Interviewer: This site mixes charge with aromatic surface. Two helices and a loop of the target crowd lysines, aspartates and an arginine around an exposed tryptophan, a tyrosine and a histidine. A binder has to answer each charge with its opposite and still cover the flat rings. The target is an SCP domain-containing protein from Asparagus officinalis, and the binder is a 74-residue miniprotein.
Target sequence: MAYSSHLALALALLLMTIQLTTAHYSRKDFVDAHNAARKKVGVNPVKWDSELESYAKDYAKKQMGNCKPISYSHGDYGENIFWGKHDRYDEWDVVHSWTSEKKYYHYKDNSCDHGKECGHYKQVVWGKTKKIGCAYKKCDGGAIYVVCEYYPKGNVEGEWPY
Starting binder sequence: RKFTYEERKRRSDELLKSRGYAPDSSMAKQFASAVRLFGEGNPDDEPIIESLFESINDDLLSDEDREFLRDLIQ

This is the structural model for those sequences.
């Protein structure tokens, strides 16, 4: 009588194990990666927020094809986007793709090297930002799209991140 | 090329642990990511790898320690 219950549970546990070994995005790792970078510049840590996560999920779902060209939602949140050609980047890789811009950033006058972008780095370390929420989508051709939402938004004209 | 991924990871974990970094610490996780990406050999990852390596610049690591770690990922 319970043969299907035990088999079904065993199959479900096996399938969950397979899925857990292929999933590599967690709320904790996104928060920890941000807070490692924020600690280096002396700003308060961020916390995960489910409303920002839901916004990120909804926006990620709208991406089509291979998720290029990259477009931003233009909402009331700060927003960082990562696109990888293959699904092989973890949260630390994604956040470091954004903080790699630090080498182009000049704190003294809040400027960025000519022809470069610094806005992703500045948002990661934006001192007034208190909350984050992130999501991803597996895109056509094996690409990966990751979006993080930030509140309060950073990159406010004329303001320093820290 | 000098070492396999497993050997790079083992050597870096041993050094970091000997300097007081727990295996689940941000320091250990960041370098583990750099080792993994380096071993995969995609040149597009170089800015990520360099940023991960820059994050291991800490008071508990000597210049010799950092040189040893850099040799593992170049």
């Amino acid at each position: 009588m319970a043969y299907s219950s035990h088999l079904a549970l065993a199959l479900a546990l096996l399938l969950m194990t397979i899925q857990l070994t292929t999933a590599h995005y967690s709320r904790k790792d996104f928060v920890d990666a941000h807070n490692a970078a924020r600690k280096k510049v002396g700003v308060n840590p961020v916390k995960w927020d489910s409303e920002l996560e839901s916004y990120a999920k909804d926006y990620a779902k709208k991406q089509m094809g291979n998720c290029k060209p990259i477009s931003y939602s233009h909402g009331d949140y700060g927003e960082n986007i990562f696109w990888g050609k293959h699904d092989r980047y973890d949260e630390w890789d994604v956040v470091h793709s954004w903080t790699s811009e630090k080498k182009y950033y000049h704190y003294k006058d809040n400027s960025c090297d000519h022809g470069k972008e610094c806005g992703h780095y500045k948002q990661v370390v934006w001192g007034k930002t208190k909350k984050i929420g992130c999501a991803y989508k597996k895109c056509d051709g094996g690409a990966i799209y990751v979006v993080c939402e930030y509140y309060p938004k950073g990159n406010v004209e004329g303001e320093w991140p820290y | 090329r000098k070492f396999t991924y497993e050997e790079r990871k083992r050597r870096s974990d041993e050094l970091l642990k000997s300097r007081g970094y727990a295996p689940d610490s941000s320091m250990a996780k960041q370098f583990a990511s750099a080792v993994r990406l380096f071993g995969e050999g995609n040149p597009d990852d170089e800015p990520i790898i360099e940023s991960l390596f820059e994050s291991i610049n800490d008071d508990l690591l000597s210049d010799e320690d950092r040189e040893f770690l850099r040799d593992l990922i170049q």

Designer: One caution first: the structures are modelled, and every binding change is a structure prediction model's judgement of that mutant's interface, not a laboratory measurement. The starting binder is our first template, and a mutant replaces it only if its predicted binding is better. In that template, helix 2 of the binder runs along the target's Trp92, Asp90 and Asp93, while helix 3 covers Tyr89, His96 and Ser100.

Interviewer: Should I prioritize E46Q, in helix 3, when choosing which binders to make?

Designer: No particular reason to; predicted binding is about the same, so the template stays. The binder's Glu46 has no steady contact with the target, and neither does Gln46. The model does lose a salt bridge between the binder's neighbouring Asp45 and the target's Arg88. Since the prediction hardly moves, that pairing is probably not decisive on its own.

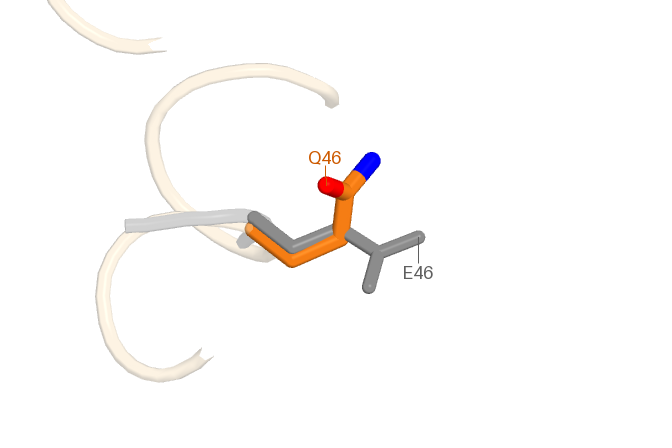
E46Q on the binder, with the old side chain in gray and the new one in orange; no target residue, which would be blue, is close enough to be drawn. The close-ups each come from a single predicted structure, whose polar contacts are dashed; the description keeps to bonds found in a majority of the models.

Interviewer: How is the thermodynamic favourability of binding affected by K29R and P47I together?

Designer: It is predicted to go down, plainly, and the template is kept. In helix 2, Lys29 pairs with the target's Asp29 and lies against Trp92, with the like charge of Lys28 nearby. Arg29 keeps both the salt bridge and the tryptophan contact. In helix 3, residue 47 only grazes Ser100, as proline or as isoleucine. Elsewhere, Ser51 loses a hydrogen bond to Thr99 and Asp45 loses Arg88, while new contacts form with Lys85, His86 and Phe82. The contacts don't settle the cause, and the pair can't say which mutation matters.

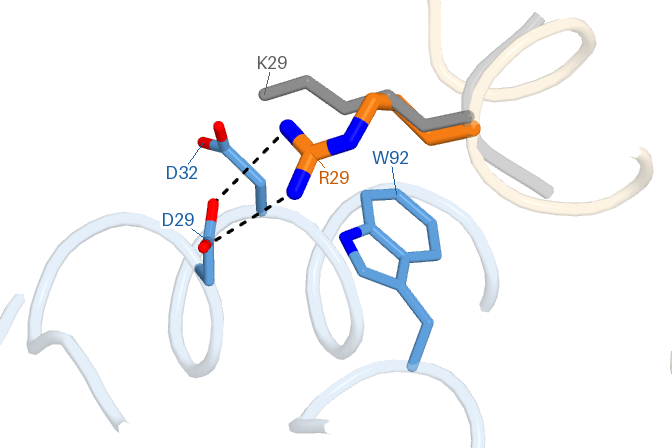
K29R on the binder, beside the target's Asp29, Asp32 and Trp92.

Interviewer: Say whether S12K with G39D hurts or helps the binder's binding to the target.

Designer: Helps, by a large predicted margin, so this double mutant becomes the template. Neither position touches the target steadily before or after: 12 is in helix 1 and 39 is in helix 2. The changes appear elsewhere. Ser33 gains a hydrogen bond to Asp93, Asp44 a salt bridge with Lys85, and Asp59 one with Lys40. Leu37 gives up Tyr89, and Asp45 gives up Arg88. The new polar contacts may contribute, but nothing shows how the two mutations bring them about, or which one deserves credit.

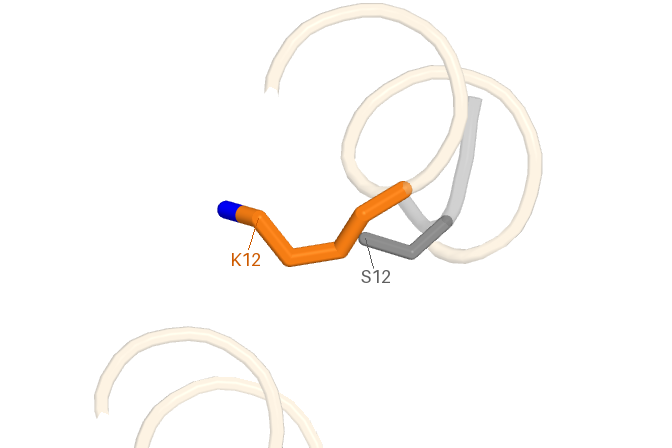
S12K on the binder, with no target residue close enough to be drawn.

Interviewer: Should I prioritize S51V, in helix 3?

Designer: No, deprioritize it; predicted binding falls a long way, and the template holds. Ser51 hydrogen-bonds to the target's His96 and Thr99 and sits against His96 and Ser100. With Val51 the model can't place the binder reliably, so its new contacts can't be read. A likely reason is that valine's side chain cannot hydrogen-bond, which leaves those polar partners unanswered.

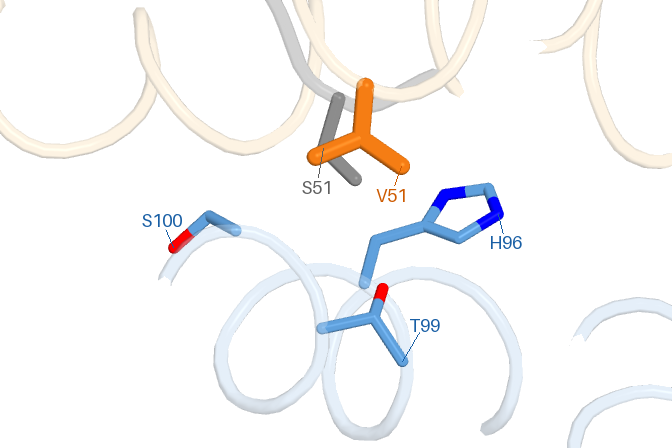
S51V on the binder, beside the target's His96, Thr99 and Ser100.

Interviewer: How do R8A, E46Q and D71E, taken together, affect the favourability of binding?

Designer: It goes down sharply in the prediction, so the template is unchanged. These residues lie in helices 1, 3 and 4, and none has a steady target contact in either version. Around them, Asp44 loses Lys85, Asp59 loses Lys40 and Ile48 loses Tyr89, while Leu37 picks up Tyr89 and Glu40 packs against Arg88. The two lost salt bridges may be part of the cost. The trio doesn't isolate a culprit, though E46Q alone was about neutral on the earlier template.

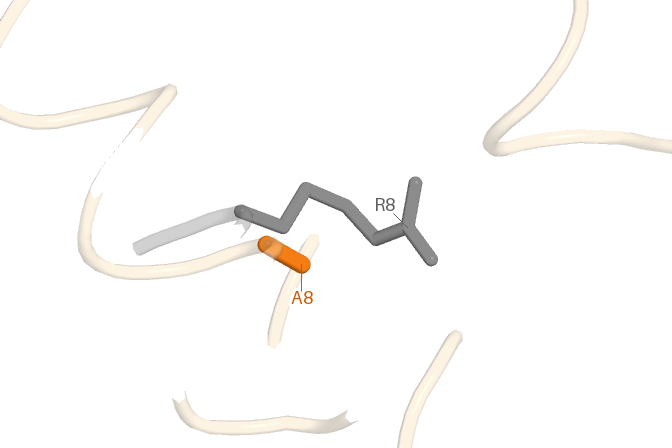
R8A on the binder, with no target residue close enough to be drawn.

Interviewer: Does R8A combined with S26P hurt or help?

Designer: Hurts, and the predicted loss is large; the template remains. Residue 8 touches nothing steadily as arginine or as alanine. Residue 26, early in helix 2, rests on the target's Trp92 as serine and still does as proline. What changes is the binder's whole pose, which shifts on the target. The local contacts don't explain that, and the pair leaves the blame unassigned.

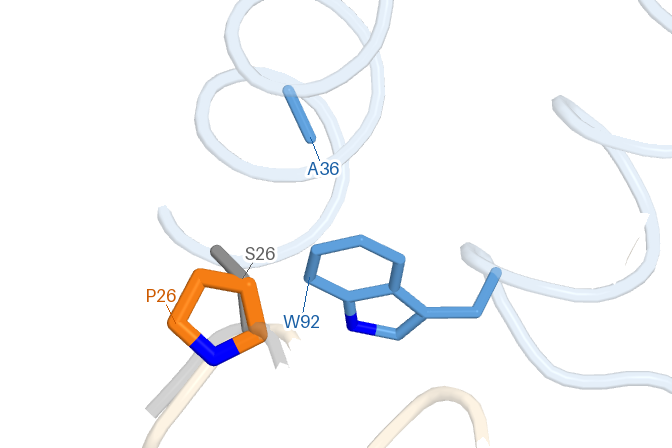
S26P on the binder, beside the target's Ala36 and Trp92.

Interviewer: Should R36W plus N42Q be a priority?

Designer: No, put it low on the list; binding is predicted to fall far below the template, which stays. Arg36, in helix 2, forms salt bridges with the target's Asp90 and Asp93, and its side chain also hydrogen-bonds to the backbone of Arg88. Asn42, in the loop after that helix, only brushes Lys85, His86 and Tyr89. The mutant has no dependable pose. Tryptophan carries no charge to offer two aspartates, which probably hurts, though N42Q is not tested separately.

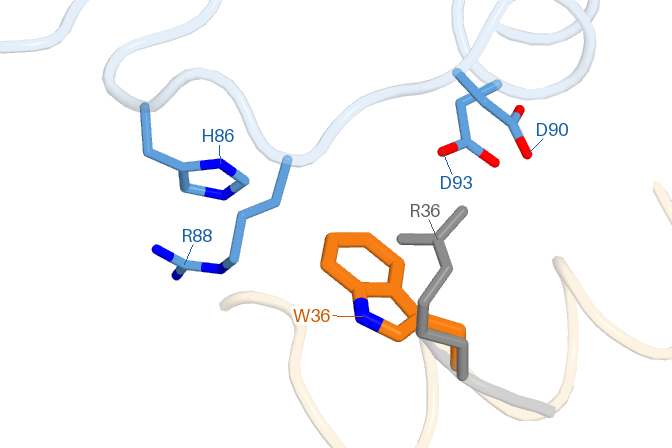
R36W on the binder, laid onto the template's pose, beside the target's His86, Arg88, Asp90 and Asp93.

Interviewer: What happens to the favourability of binding with I48V and L52V, both in helix 3?

Designer: It drops, by a large predicted amount, and the template carries on. Ile48 packs against the target's Tyr89, Asp93 and Ser97; Val48 keeps the last two but loses Tyr89. Residue 52 stays against His96 either way. Three polar contacts also vanish: Ser33 with Asp90, Glu50 with Lys103, and Asp59 with Lys40. Valine is smaller than either original residue, so the pair probably fills the interface less well, but the two effects can't be separated.

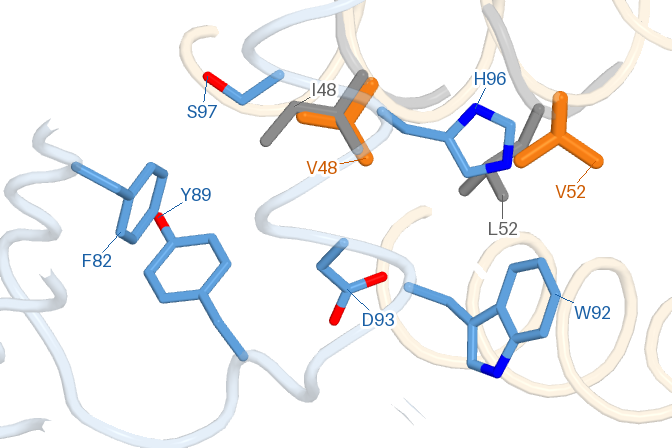
I48V and L52V on the binder, beside the target's Phe82, Tyr89, Trp92, Asp93, His96 and Ser97.

Interviewer: Q30F puts an aromatic ring near a tryptophan. Does it hurt or help?

Designer: It hurts, with a large predicted loss, so the template keeps its glutamine. Gln30, in helix 2, does two jobs: it packs against the target's Trp92 and hydrogen-bonds to His96. The model gives no trustworthy placement for Phe30. Phenylalanine could in principle suit the tryptophan, but its side chain cannot make the hydrogen bond, and that is a plausible cost.

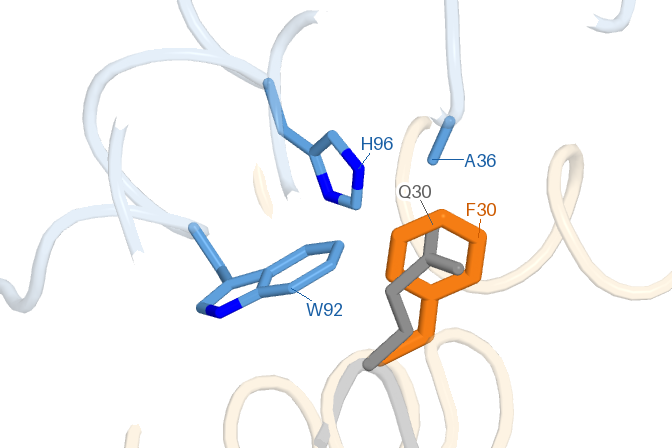
Q30F on the binder, beside the target's Ala36, Trp92 and His96.

Interviewer: Should I prioritize S26P by itself?

Designer: Yes, prioritize it; binding is predicted to rise clearly, and Pro26 joins the template. Serine and proline both pack against the target's Trp92, so that contact doesn't explain the gain. Asp45 regains its salt bridge with Arg88, while Asp44 loses Lys85. The comparison with the earlier pair is useful: S26P is favorable alone but not alongside R8A on the same template, so losing Arg8 looks costly, at least in that combination.

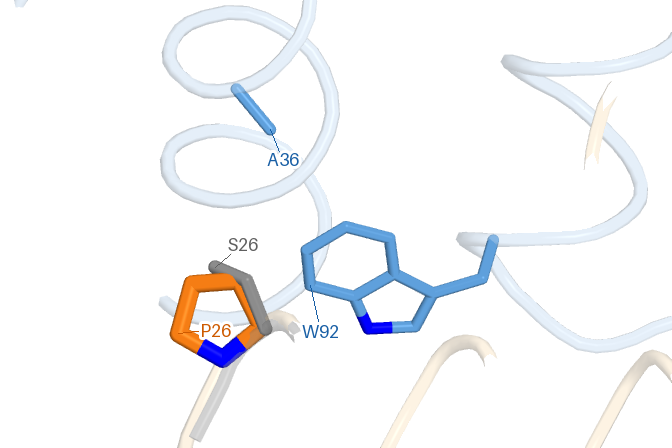
S26P on the binder, beside the target's Ala36 and Trp92.

Interviewer: How do S33K, E40K and S55H together change the favourability of binding?

Designer: It goes down, steeply, in the prediction, and the template stands. Ser33 hydrogen-bonds to the target's Asp90 and Asp93, Glu40 forms a salt bridge with Arg88, and the backbone of Ser55 hydrogen-bonds to Lys40. The triple mutant has no reliable pose to compare. E40K is a reasonable suspect, because it brings a positive charge to a spot where glutamate was pairing with an arginine, but no single mutation is isolated.

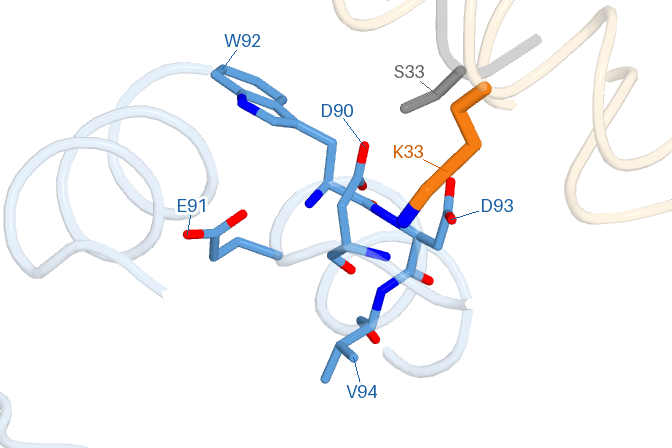
S33K on the binder, laid onto the template's pose, beside the target's Asp90, Glu91, Trp92, Asp93 and Val94.

Interviewer: K29R keeps the positive charge. On its own, does it hurt or help?

Designer: Hurts, and by a wide predicted margin, so Lys29 stays in the template. Arg29 still pairs with the target's Asp29 but no longer packs against Trp92, and Asp45 loses Arg88. The missing tryptophan contact may matter here, yet the earlier K29R pair kept it and was still predicted worse. The contacts therefore give no complete reason. What the two results share is that keeping the charge isn't enough.

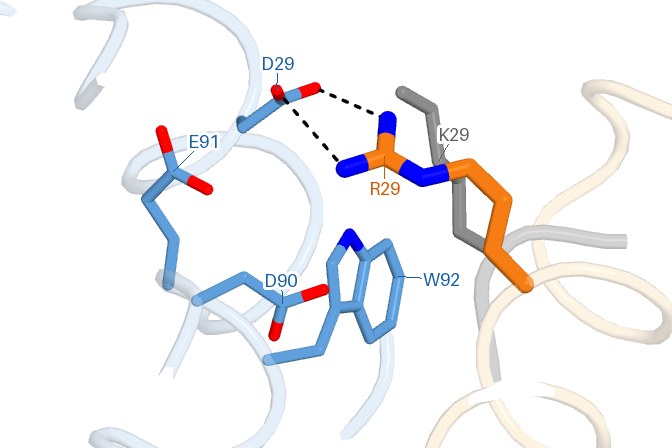
K29R on the binder, beside the target's Asp29, Asp90, Glu91 and Trp92.

Interviewer: Should P26V go on the list of binders to make?

Designer: No, leave it off; predicted binding falls far, and the template keeps proline. Val26 still packs against the target's Trp92, so covering that ring is not the whole story. Ser33 loses Asp93, Asp45 loses Arg88 and Asp59 loses Lys40, while the backbone of Ser51 gains a hydrogen bond to His96. Those lost polar contacts may account for part of the drop.

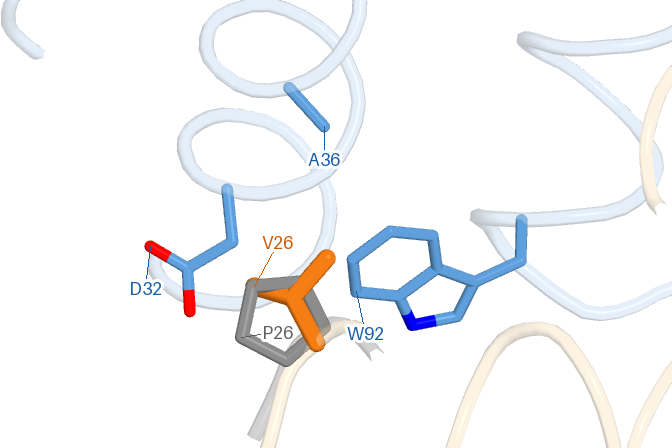
P26V on the binder, beside the target's Asp32, Ala36 and Trp92.

Interviewer: And the favourability of binding with Q30T and D59Q?

Designer: It is expected to go down, plainly rather than drastically, and the template is retained. Thr30 makes only glancing contact with the target's Trp92 and His96, where Gln30 engages both. Gln59, in helix 3, has no steady contact, where Asp59 pairs with Lys40. Ser33 also loses Asp93, despite small gains around Asp29, Trp92 and His96. Threonine is shorter and glutamine is uncharged, so both changes plausibly cost something, in unknown shares.

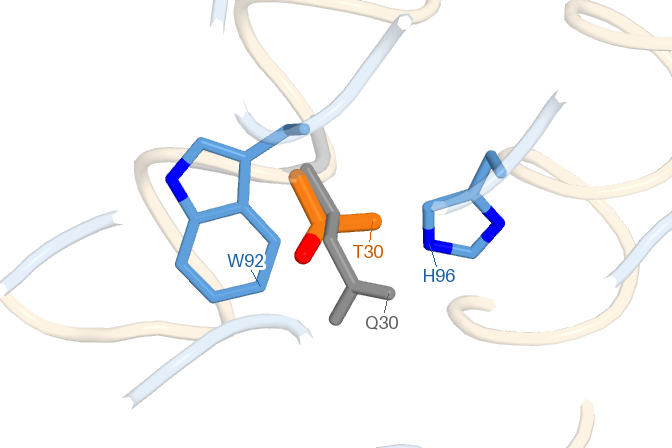
Q30T on the binder, beside the target's Trp92 and His96.

Interviewer: Do S33N, D45A and S55Q hurt or help as a set?

Designer: They hurt, with a large predicted loss, and the template is untouched. Ser33 bonds to the target's Asp90 and Asp93, the backbone of Ser55 to Lys40, and Asp45 engages both Arg88 and Tyr89. The mutant's pose is too uncertain to read. Alanine has no charge to offer Arg88, which may contribute, but the set doesn't separate the three.

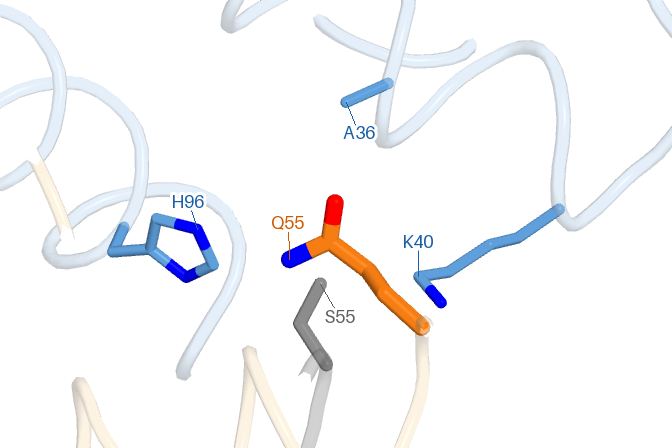
S55Q on the binder, laid onto the template's pose, beside the target's Ala36, Lys40 and His96.

Interviewer: Should I prioritize P23D, A34L and I73M together?

Designer: Yes, prioritize the set; predicted binding rises clearly, and all three enter the template. None of them touches the target steadily: 23 is in the loop before helix 2, 34 is within that helix, and 73 is in helix 4. The one new contact is next door, where the binder's Asp24 forms a salt bridge with the target's Lys28. That may help, but the contacts don't show which mutation is responsible.

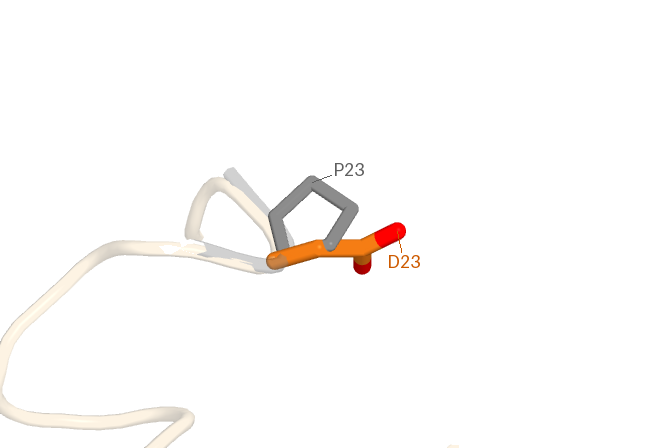
P23D on the binder, with no target residue close enough to be drawn.

Interviewer: How is favourability affected by R36H, S51T and S55H?

Designer: It goes down, far down by the prediction, so the template survives. Arg36 pairs with the target's Asp90 and Asp93, Ser51 bonds to His96 and Thr99, and the backbone of Ser55 reaches Lys40. No reliable pose replaces them. Histidine is smaller than arginine and less dependably charged, a likely weakness opposite two aspartates, though the other two mutations may share the blame.

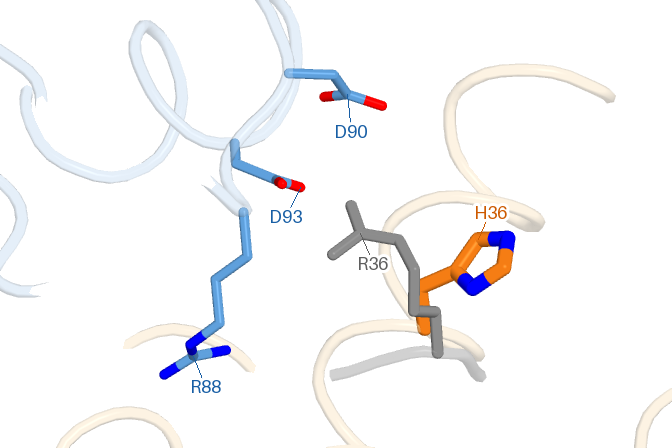
R36H on the binder, laid onto the template's pose, beside the target's Arg88, Asp90 and Asp93.

Interviewer: That completes the set. Which design is best overall?

Designer: The template as it now stands, carrying S12K, P23D, S26P, A34L, G39D and I73M. Its binding is predicted to be far better than the starting binder's, with a confidently modelled interface.
Final binder sequence: RKFTYEERKRRKDELLKSRGYADDSPMAKQFASLVRLFDEGNPDDEPIIESLFESINDDLLSDEDREFLRDLMQ

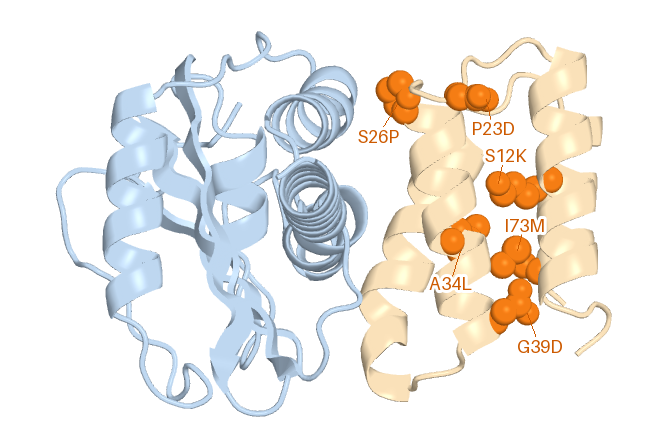
The whole final complex, with the target in pale blue, the binder in pale orange and the side chains that differ from the start as orange spheres.

Interviewer: So what does this target want from a binder?

Designer: The predictions favor a helix 2 that meets Trp92 with Pro26, Lys29 and Gln30. Lys29 also answers Asp29, and arginine is a poor substitute there. Position 30 wants a side chain that reaches both Trp92 and His96; phenylalanine and, in a pair, threonine both fare worse. At 26, proline is favored over serine and valine, for reasons the contacts leave open.

Next come the charges. Arg36 faces Asp90 and Asp93, with Ser33 beside it, and Glu40 and Asp45 face Arg88. The predictions favor keeping those charges, though the replacements at these positions were tested only in combinations. The Asp45 pairing also comes and goes without a consistent penalty.

On helix 3, small, polar Ser51 suits His96 and Thr99, and valine there is best avoided. Ile48 and Leu52 supply bulk that the paired valines seem to lack. Glu50 and Asp59 offer negative charge to Lys103 and Lys40, and Ser55 contributes through its backbone, so its side chain's role is unresolved.

Finally, don't treat positions without contacts as free. S12K with G39D, and the later triple mutant, are predicted to help without touching the target, while both combinations containing R8A are predicted to do much worse. Whether any of these designs really binds remains unknown.